# Shaping a minibinder against a NifU family protein

Our target was a NifU family protein from Fructobacillus. The site brought together several helices and the cysteine-bearing loops beside them, and a 94-residue minibinder faced it mainly with helices 2 and 3.

Target sequence: MTNANLDNLYRQVLIDYAKNPHNYQKPLPADAVQVEKYNPSCGDIIQIKAQVVADTIEDISFDGNGCAISMAAASMLTDLLRGETLAGAKELLEKFSAMLVTDEEADPALGELALMQGVRKFPTRMKCATLASHATLAVINQVEEEQ

Starting binder: RHDELFAVLREVRDSVDPALFRLFKADVRSGLGEVFERGPEAAREEVAYIREFYGRLLAAAGLDVEDLFRRLERALIAAEHADPDDLLREFDRQ

Co-folded model of the target and the binder:
């Protein structure tokens, strides 16, 4: 078994998520909190919307347009975070960031989002990989400020 | 003139499904952004990234990927001299 097979699988899975993104443009109640993040160097735009009830992300969606990495990250991240508490979501976002910006191995709690680890080979695409996570963290912070 | 960039886009558009073309176009747009921000030295890195993600899929669609990515790199380097707003506006129309 070689790493080439895993590299091919990683790229195919990311492309599949980007072409058929989960939670994309899913309507949420009008009072759902939403934050949009924009990457000015490449023009990618990701908006995260979340319905938070008490301390739990009851539902979460994204909208936007961008490269394969940014679309795939938003798709997988919204799958991962649906149903999480705000504290649990922050922990997962920290693990995701550590996987991308350090040499640490991906925490198993990241599930399929761990496939984004391959993006480390392309430092100029880190902005794409982190756009949705930054938008989600902003949503969480805004919900907490409103409490 | 950015005829070579747009020729590359048309060749891919004509060879692959619309969803894949949209993603390819978006990744090329990201590459243009890096060239505008960091200069033409970024073009090689960006083409290497795009080739890693799309190369096998484009080859399976019958494209000459060696020629295509050489032309794309040349086009990204040439974009250094363009007005970013003008080029991106025309790029988005493709």
């Amino acid at each position: 078994m070689t790493n080439a097979n895993l590299d091919n699988l990683y790229r195919q899975v990311l492309i599949d998520y980007a072409k058929n993104p989960h939670n994309y443009q899913k309507p949420l109640p009008a009072d759902a909190v939403q934050v949009e993040k924009y990457n000015p160097s490449c023009g990618d735009i990701i908006q995260i919307k979340a319905q938070v009830v008490a301390d739990t992300i009851e539902d979460i969606s994204f909208d936007g347009n961008g490269c394969a990495i940014s679309m795939a990250a938003a798709s997988m991240l919204t799958d991962l975070l649906r149903g999480e508490t705000l504290a649990g979501a922050k922990e997962l976002l920290e693990k995701f960031s550590a996987m991308l910006v350090t040499d640490e191995e991906a925490d198993p709690a990241l599930g399929e989002l761990a496939l984004m680890q391959g993006v480390r080979k392309f430092p100029t695409r880190m902005k794409c990989a982190t756009l949705a996570s930054h938008a989600t963290l902003a949503v969480i912070n805004q919900v907490e400020e409103e409490q | 003139r950015h005829d070579e960039l747009f020729a590359v886009l048309r060749e891919v558009r004509d060879s692959v499904d619309p969803a894949l073309f949209r993603l390819f176009k978006a990744d090329v747009r990201s590459g243009l952004g890096e060239v505008f921000e960091r200069g033409p030295e970024a073009a090689r890195e960006e083409v290497a990234y795009i080739r890693e993600f799309y190369g096998r899929l484009l080859a399976a669609a019958g494209l000459d990927v060696e020629d295509l990515f050489r032309r794309l790199e040349r086009a990204l380097i040439a974009a250094e001299h363009a007005d970013p707003d003008d080029l991106l506006r025309e790029f988005d129309r493709q």

Every structure and binding effect here was a computed prediction, plausible but unmeasured. Each variant was built from, and compared with, the best design so far, which I'll call the working design.

## Along the two contact helices

We began with A19W/L20E/D27I. Binder Ala19 rested against target Lys19, and binder Leu20 grazed Ile15 and Lys19. Binder Asp27 touched Cys67, hydrogen-bonded to the Ala68 backbone and formed a salt bridge with Arg125. The predicted verdict on binding: much worse. No reliable pose emerged. Losing the aspartate's polar bonds was a plausible cause, though three mutations shared the blame.

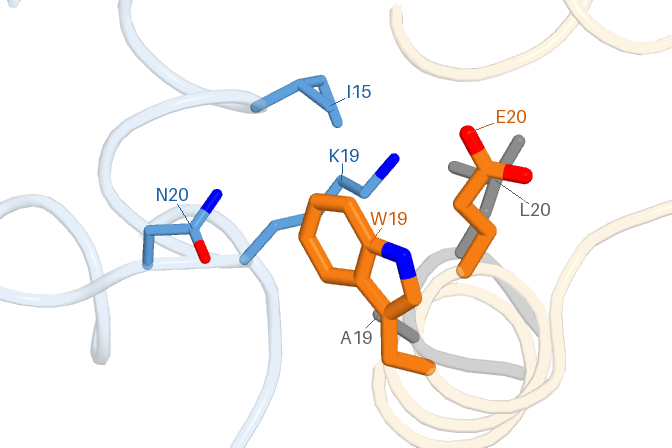
A19W/L20E laid onto the earlier pose near target Ile15, Lys19 and Asn20, with old side chains gray, new ones orange and target residues blue. Throughout, dashed lines are the polar contacts of just the one model drawn; only those that persist from model to model count as bonds in the text.

In L23F/A26E, the old leucine had lain against target Ala18 and Lys19, and the alanine against Gly66 and Cys67. Against the working design, this was predicted to be a far poorer binder. The phenylalanine also reached target Cys67 and Ala68, the glutamate sat near target Asp44, and binder Asp27 lost its bond to Ala68. Crowding and charge repulsion may both have contributed.

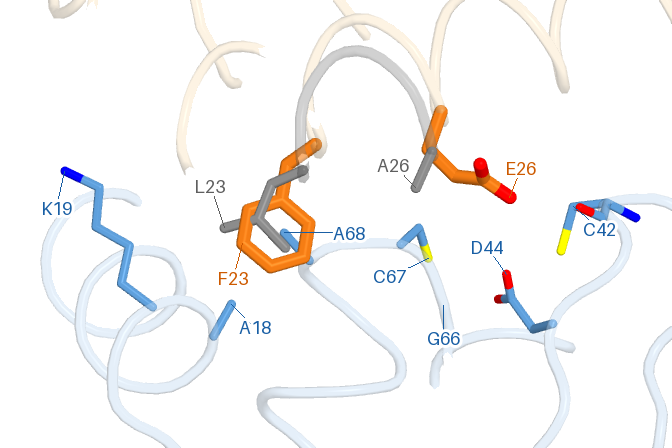
L23F/A26E beside target Ala18, Lys19, Asp44, Cys67 and Ala68.

Next came E37W/Y49V/I50L. Binder Glu37 had paired with target Lys127, binder Tyr49 had nestled against Ile69, Phe122 and Arg125, and binder Ile50 had brushed Arg125. Modelled target engagement was greatly reduced. The binder could not be placed with confidence, so the lost aromatic ring and salt bridge were only suspects.

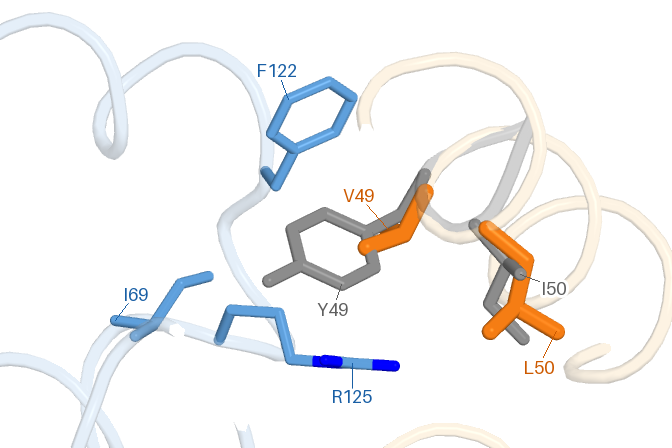
Y49V/I50L near target Ile69, Phe122 and Arg125.

L23F/R29F/Y49R revisited the binder's Leu23 and Tyr49, and also replaced its Arg29, which hydrogen-bonded to the backbone of target Cys42. Predicted affinity stood far below that of the working design. Again there was no trustworthy pose to tell us which mutation mattered.

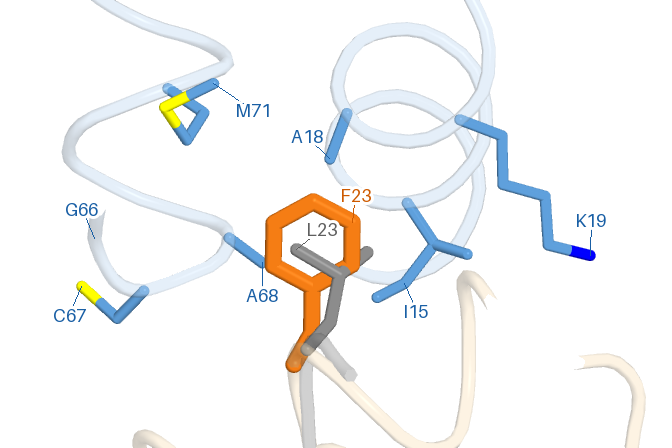
L23F among target Ala18, Lys19, Cys67, Ala68 and Met71.

Y49H changed only the tyrosine lying on target Ile69, Phe122 and Arg125. Grafting it onto the working design loosened the predicted grip. Histidine kept all three neighbors and hydrogen-bonded to Arg125. Its smaller, more polar ring probably covered this largely nonpolar patch less well.

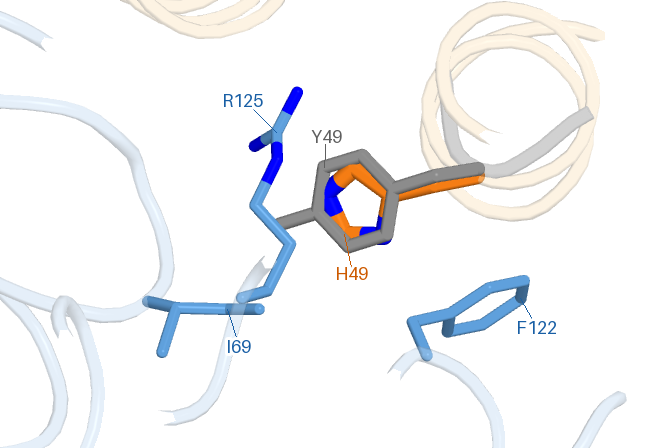
Y49H against target Ile69, Phe122 and Arg125.

## The target's first helix and the cysteines

One helical turn along, F53M replaced a ring that touched target Tyr10, Arg11, Leu14, Ile15 and Ile69. Our calculations indicated that it favored complex formation, and it entered the working design. Methionine lay against Tyr10, Leu14 and Ile15, while binder Leu57 gained contact with Ile15. A flexible hydrophobic chain may have let the helices settle together more comfortably than a rigid ring.

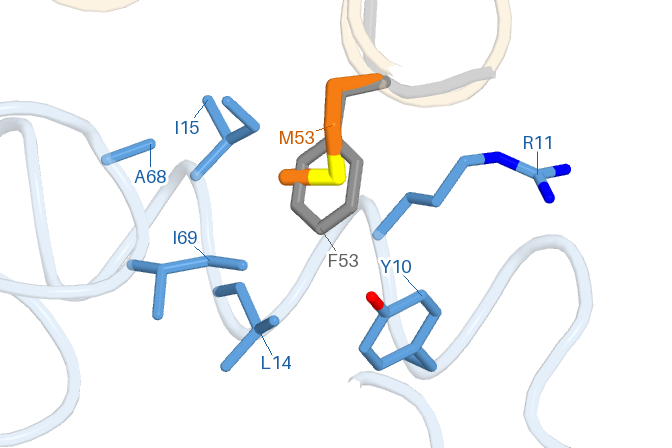
F53M beside target Tyr10, Arg11, Leu14, Ile15 and Ile69.

Before S30H/A59E/H81G, binder Ser30 touched target Cys42, while the other two positions had no steady target contact. The predicted verdict on binding: improved, and all three mutations were carried forward. Binder His30 reached target Cys42, Thr124, Arg125 and Cys128, hydrogen-bonding to Arg125 and the Thr124 backbone. The other new residues still had no steady partners. A ring that both fills space and makes polar bonds was the likeliest explanation, but it was never tested alone.

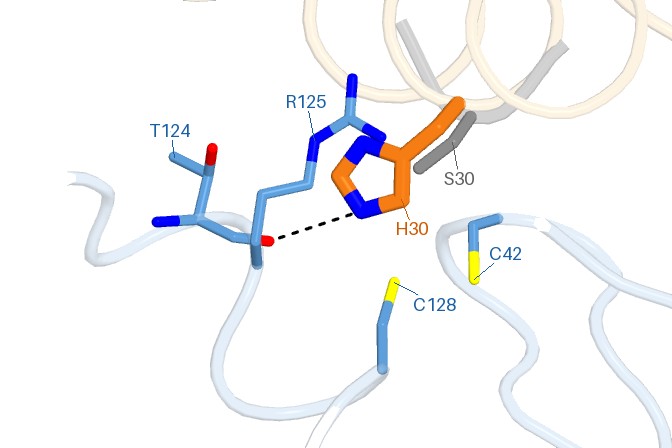
S30H among target Cys42, Thr124, Arg125 and Cys128.

## Around target Arg125 and Arg11

D27I, now by itself, removed the carboxylate linking target Arg125 and the Ala68 backbone. Against the working design, it was predicted to leave a much poorer binder. No dependable pose remained. Isoleucine offers neither a charge nor a side-chain hydrogen bond, and this spot apparently needed that polar chemistry.

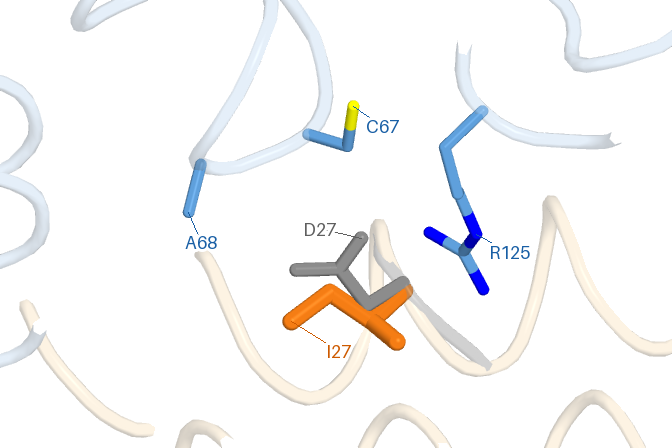
D27I laid onto the earlier pose beside target Cys67, Ala68 and Arg125.

With I50F/E52R, the old isoleucine had only skimmed target Arg125, while the glutamate had formed salt bridges with Arg11 and Lys121. Computed target engagement was comparable to that of the working design, which we kept. The phenylalanine also hardly reached Arg125. The arginine sat near the like-charged target Lys121 but paired with target Asp7, perhaps offsetting the lost bridges.

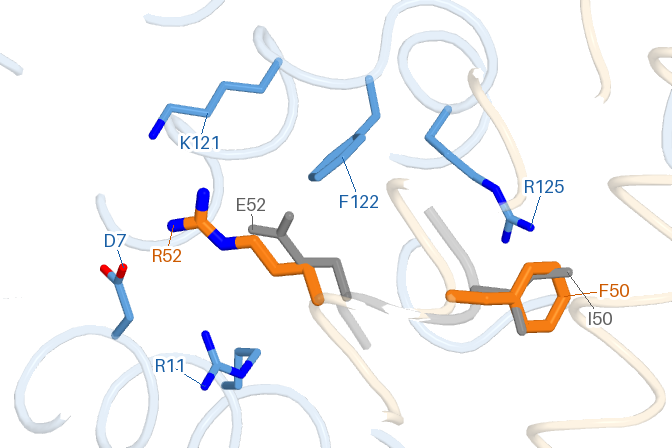
I50F/E52R near target Asp7, Arg11, Lys121, Phe122 and Arg125.

A26L/D27N/E34V replaced an alanine touching target Cys67, the aspartate paired with Arg125, and a glutamate resting on Thr124. Expected affinity stood far below that of the working design. There was no credible pose to inspect. Asparagine resembles aspartate but lacks its charge, which may have mattered, as may either accompanying mutation.

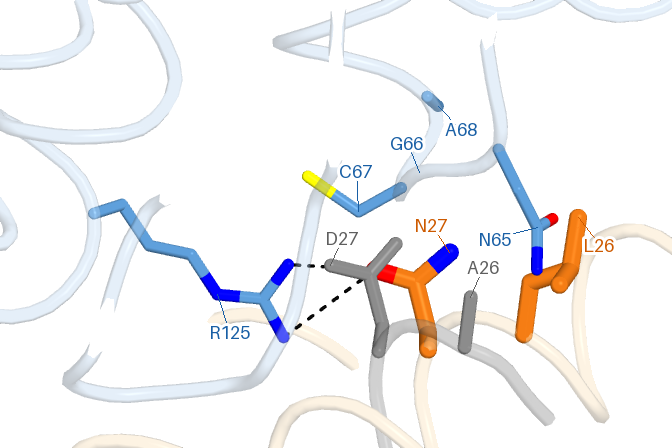
A26L/D27N beside target Gly66, Cys67, Ala68 and Arg125.

## The Ala18 patch and the Cys42 loop

L23R/Y49S/E52D altered the leucine on target Ala18 and Lys19, the tyrosine on Ile69, Phe122 and Arg125, and the glutamate bridging Arg11 and Lys121. Adding these mutations to the working design weakened its modelled hold. The arginine hydrogen-bonded to target Asn65 and the Gly66 backbone, and the aspartate kept both salt bridges, but the serine no longer reached Ile69. The new polar bonds may not have repaid the lost hydrophobic packing.

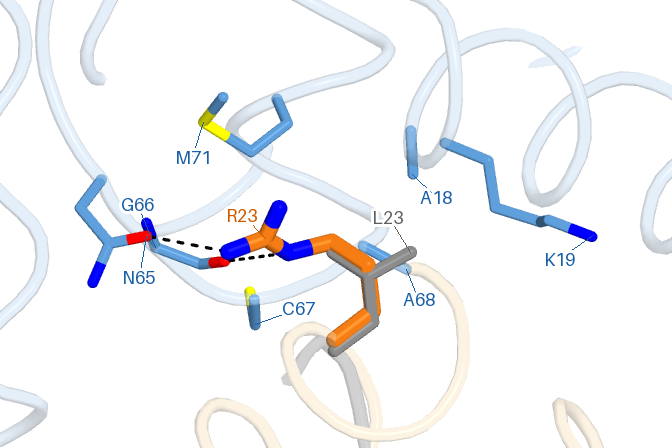
L23R near target Ala18, Lys19, Asn65, Gly66 and Met71.

L23V shortened that same leucine beside target Ala18 and Lys19. The calculations indicated that it favored the complex, so it joined the working design. Valine kept both contacts and added target Ala68, while binder Arg22 gained a hydrogen bond to the Lys19 backbone. Although some packing elsewhere was lost, the smaller side chain may have let helix 2 seat better.

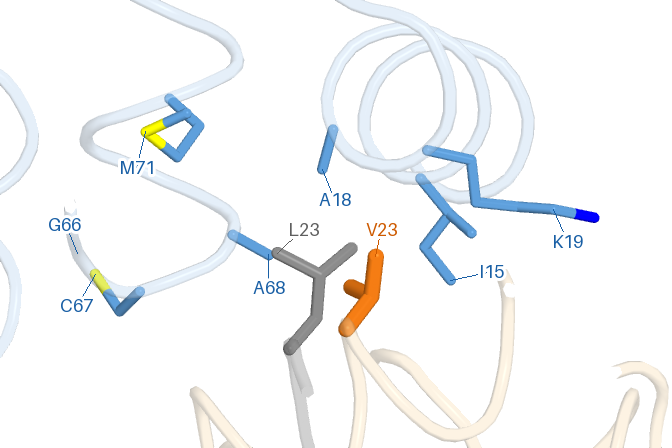
L23V among target Ile15, Ala18, Lys19 and Ala68.

V23S then exchanged the valine on target Ala18, Lys19 and Ala68 for a smaller, polar residue. The predicted verdict on binding: worse. Serine only grazed the patch, and binder Arg22 lost its new hydrogen bond. The position seemed to need some nonpolar bulk.

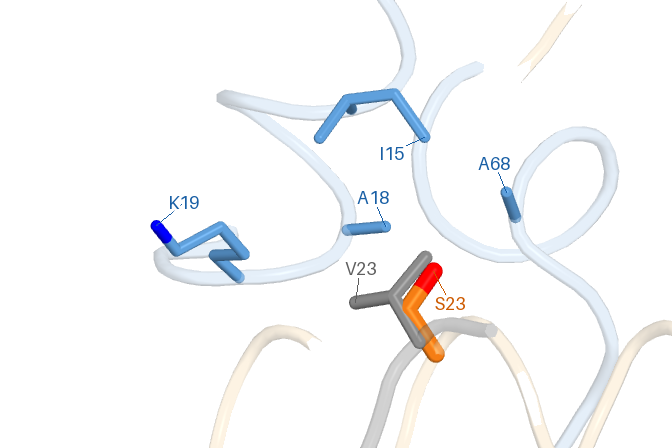
V23S beside target Ile15, Ala18, Lys19 and Ala68.

Before V12I/G33A, binder Val12 in helix 1 had no steady target contact, and binder Gly33 just brushed target Ser41. Against the working design, the variant was predicted to be a better binder, and both mutations stayed. The alanine settled against target Cys42, while the isoleucine found no steady partner on the target. Alanine adds a methyl group and favors helices more than glycine does, though we could not exclude help from the isoleucine.

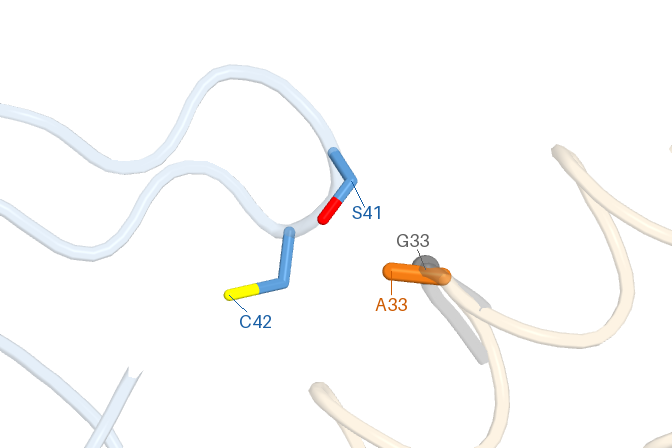
G33A next to target Ser41 and Cys42.

V23I/R56A enlarged the valine on target Ala18, Lys19 and Ala68, and trimmed an arginine that touched target Asn8 near the like-charged Arg11. Predicted target engagement was reduced relative to the working design. The isoleucine traded target Ala68 for Ile15, and the alanine made no lasting contact. Either the shifted packing or the missing arginine could have been responsible.

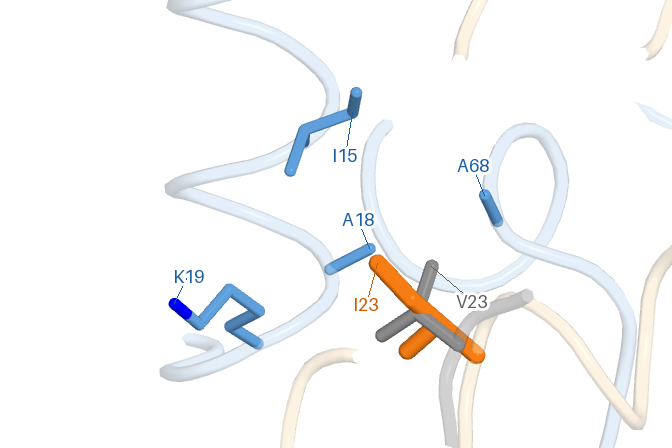
V23I against target Ile15, Ala18, Lys19 and Ala68.

## The whole interface

The best design overall carried V12I/L23V/S30H/G33A/F53M/A59E/H81G. It was predicted to bind far better than the starting design, with a confidently modelled interface.

Final binder: RHDELFAVLREIRDSVDPALFRVFKADVRHGLAEVFERGPEAAREEVAYIREMYGRLLEAAGLDVEDLFRRLERALIAAEGADPDDLLREFDRQ

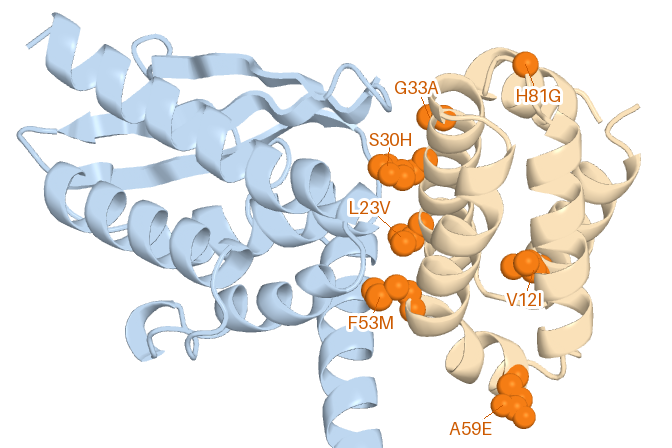
The final complex, with the target pale blue, the binder pale orange and side chains that differ from the start as orange spheres.

So what did this target want? The predictions favored surrounding target Arg125 with the binder's Asp27, His30 and Tyr49, alongside its untested Glu46. Single mutations supported the aspartate and tyrosine, while the histidine's support came from a combined variant.

They also favored well-fitted nonpolar side chains on the binder: a compact valine at 23, a flexible methionine at 53 and probably an alanine at 33. Binder position 52 appeared to accept either charge.

The predictions argued against a hydrophobic replacement for binder Asp27, histidine at 49 and serine at 23. Less certainly, since these came in combinations, they disfavored other replacements for binder Tyr49, bulky residues at 23, and an acid at 26 beside target Asp44.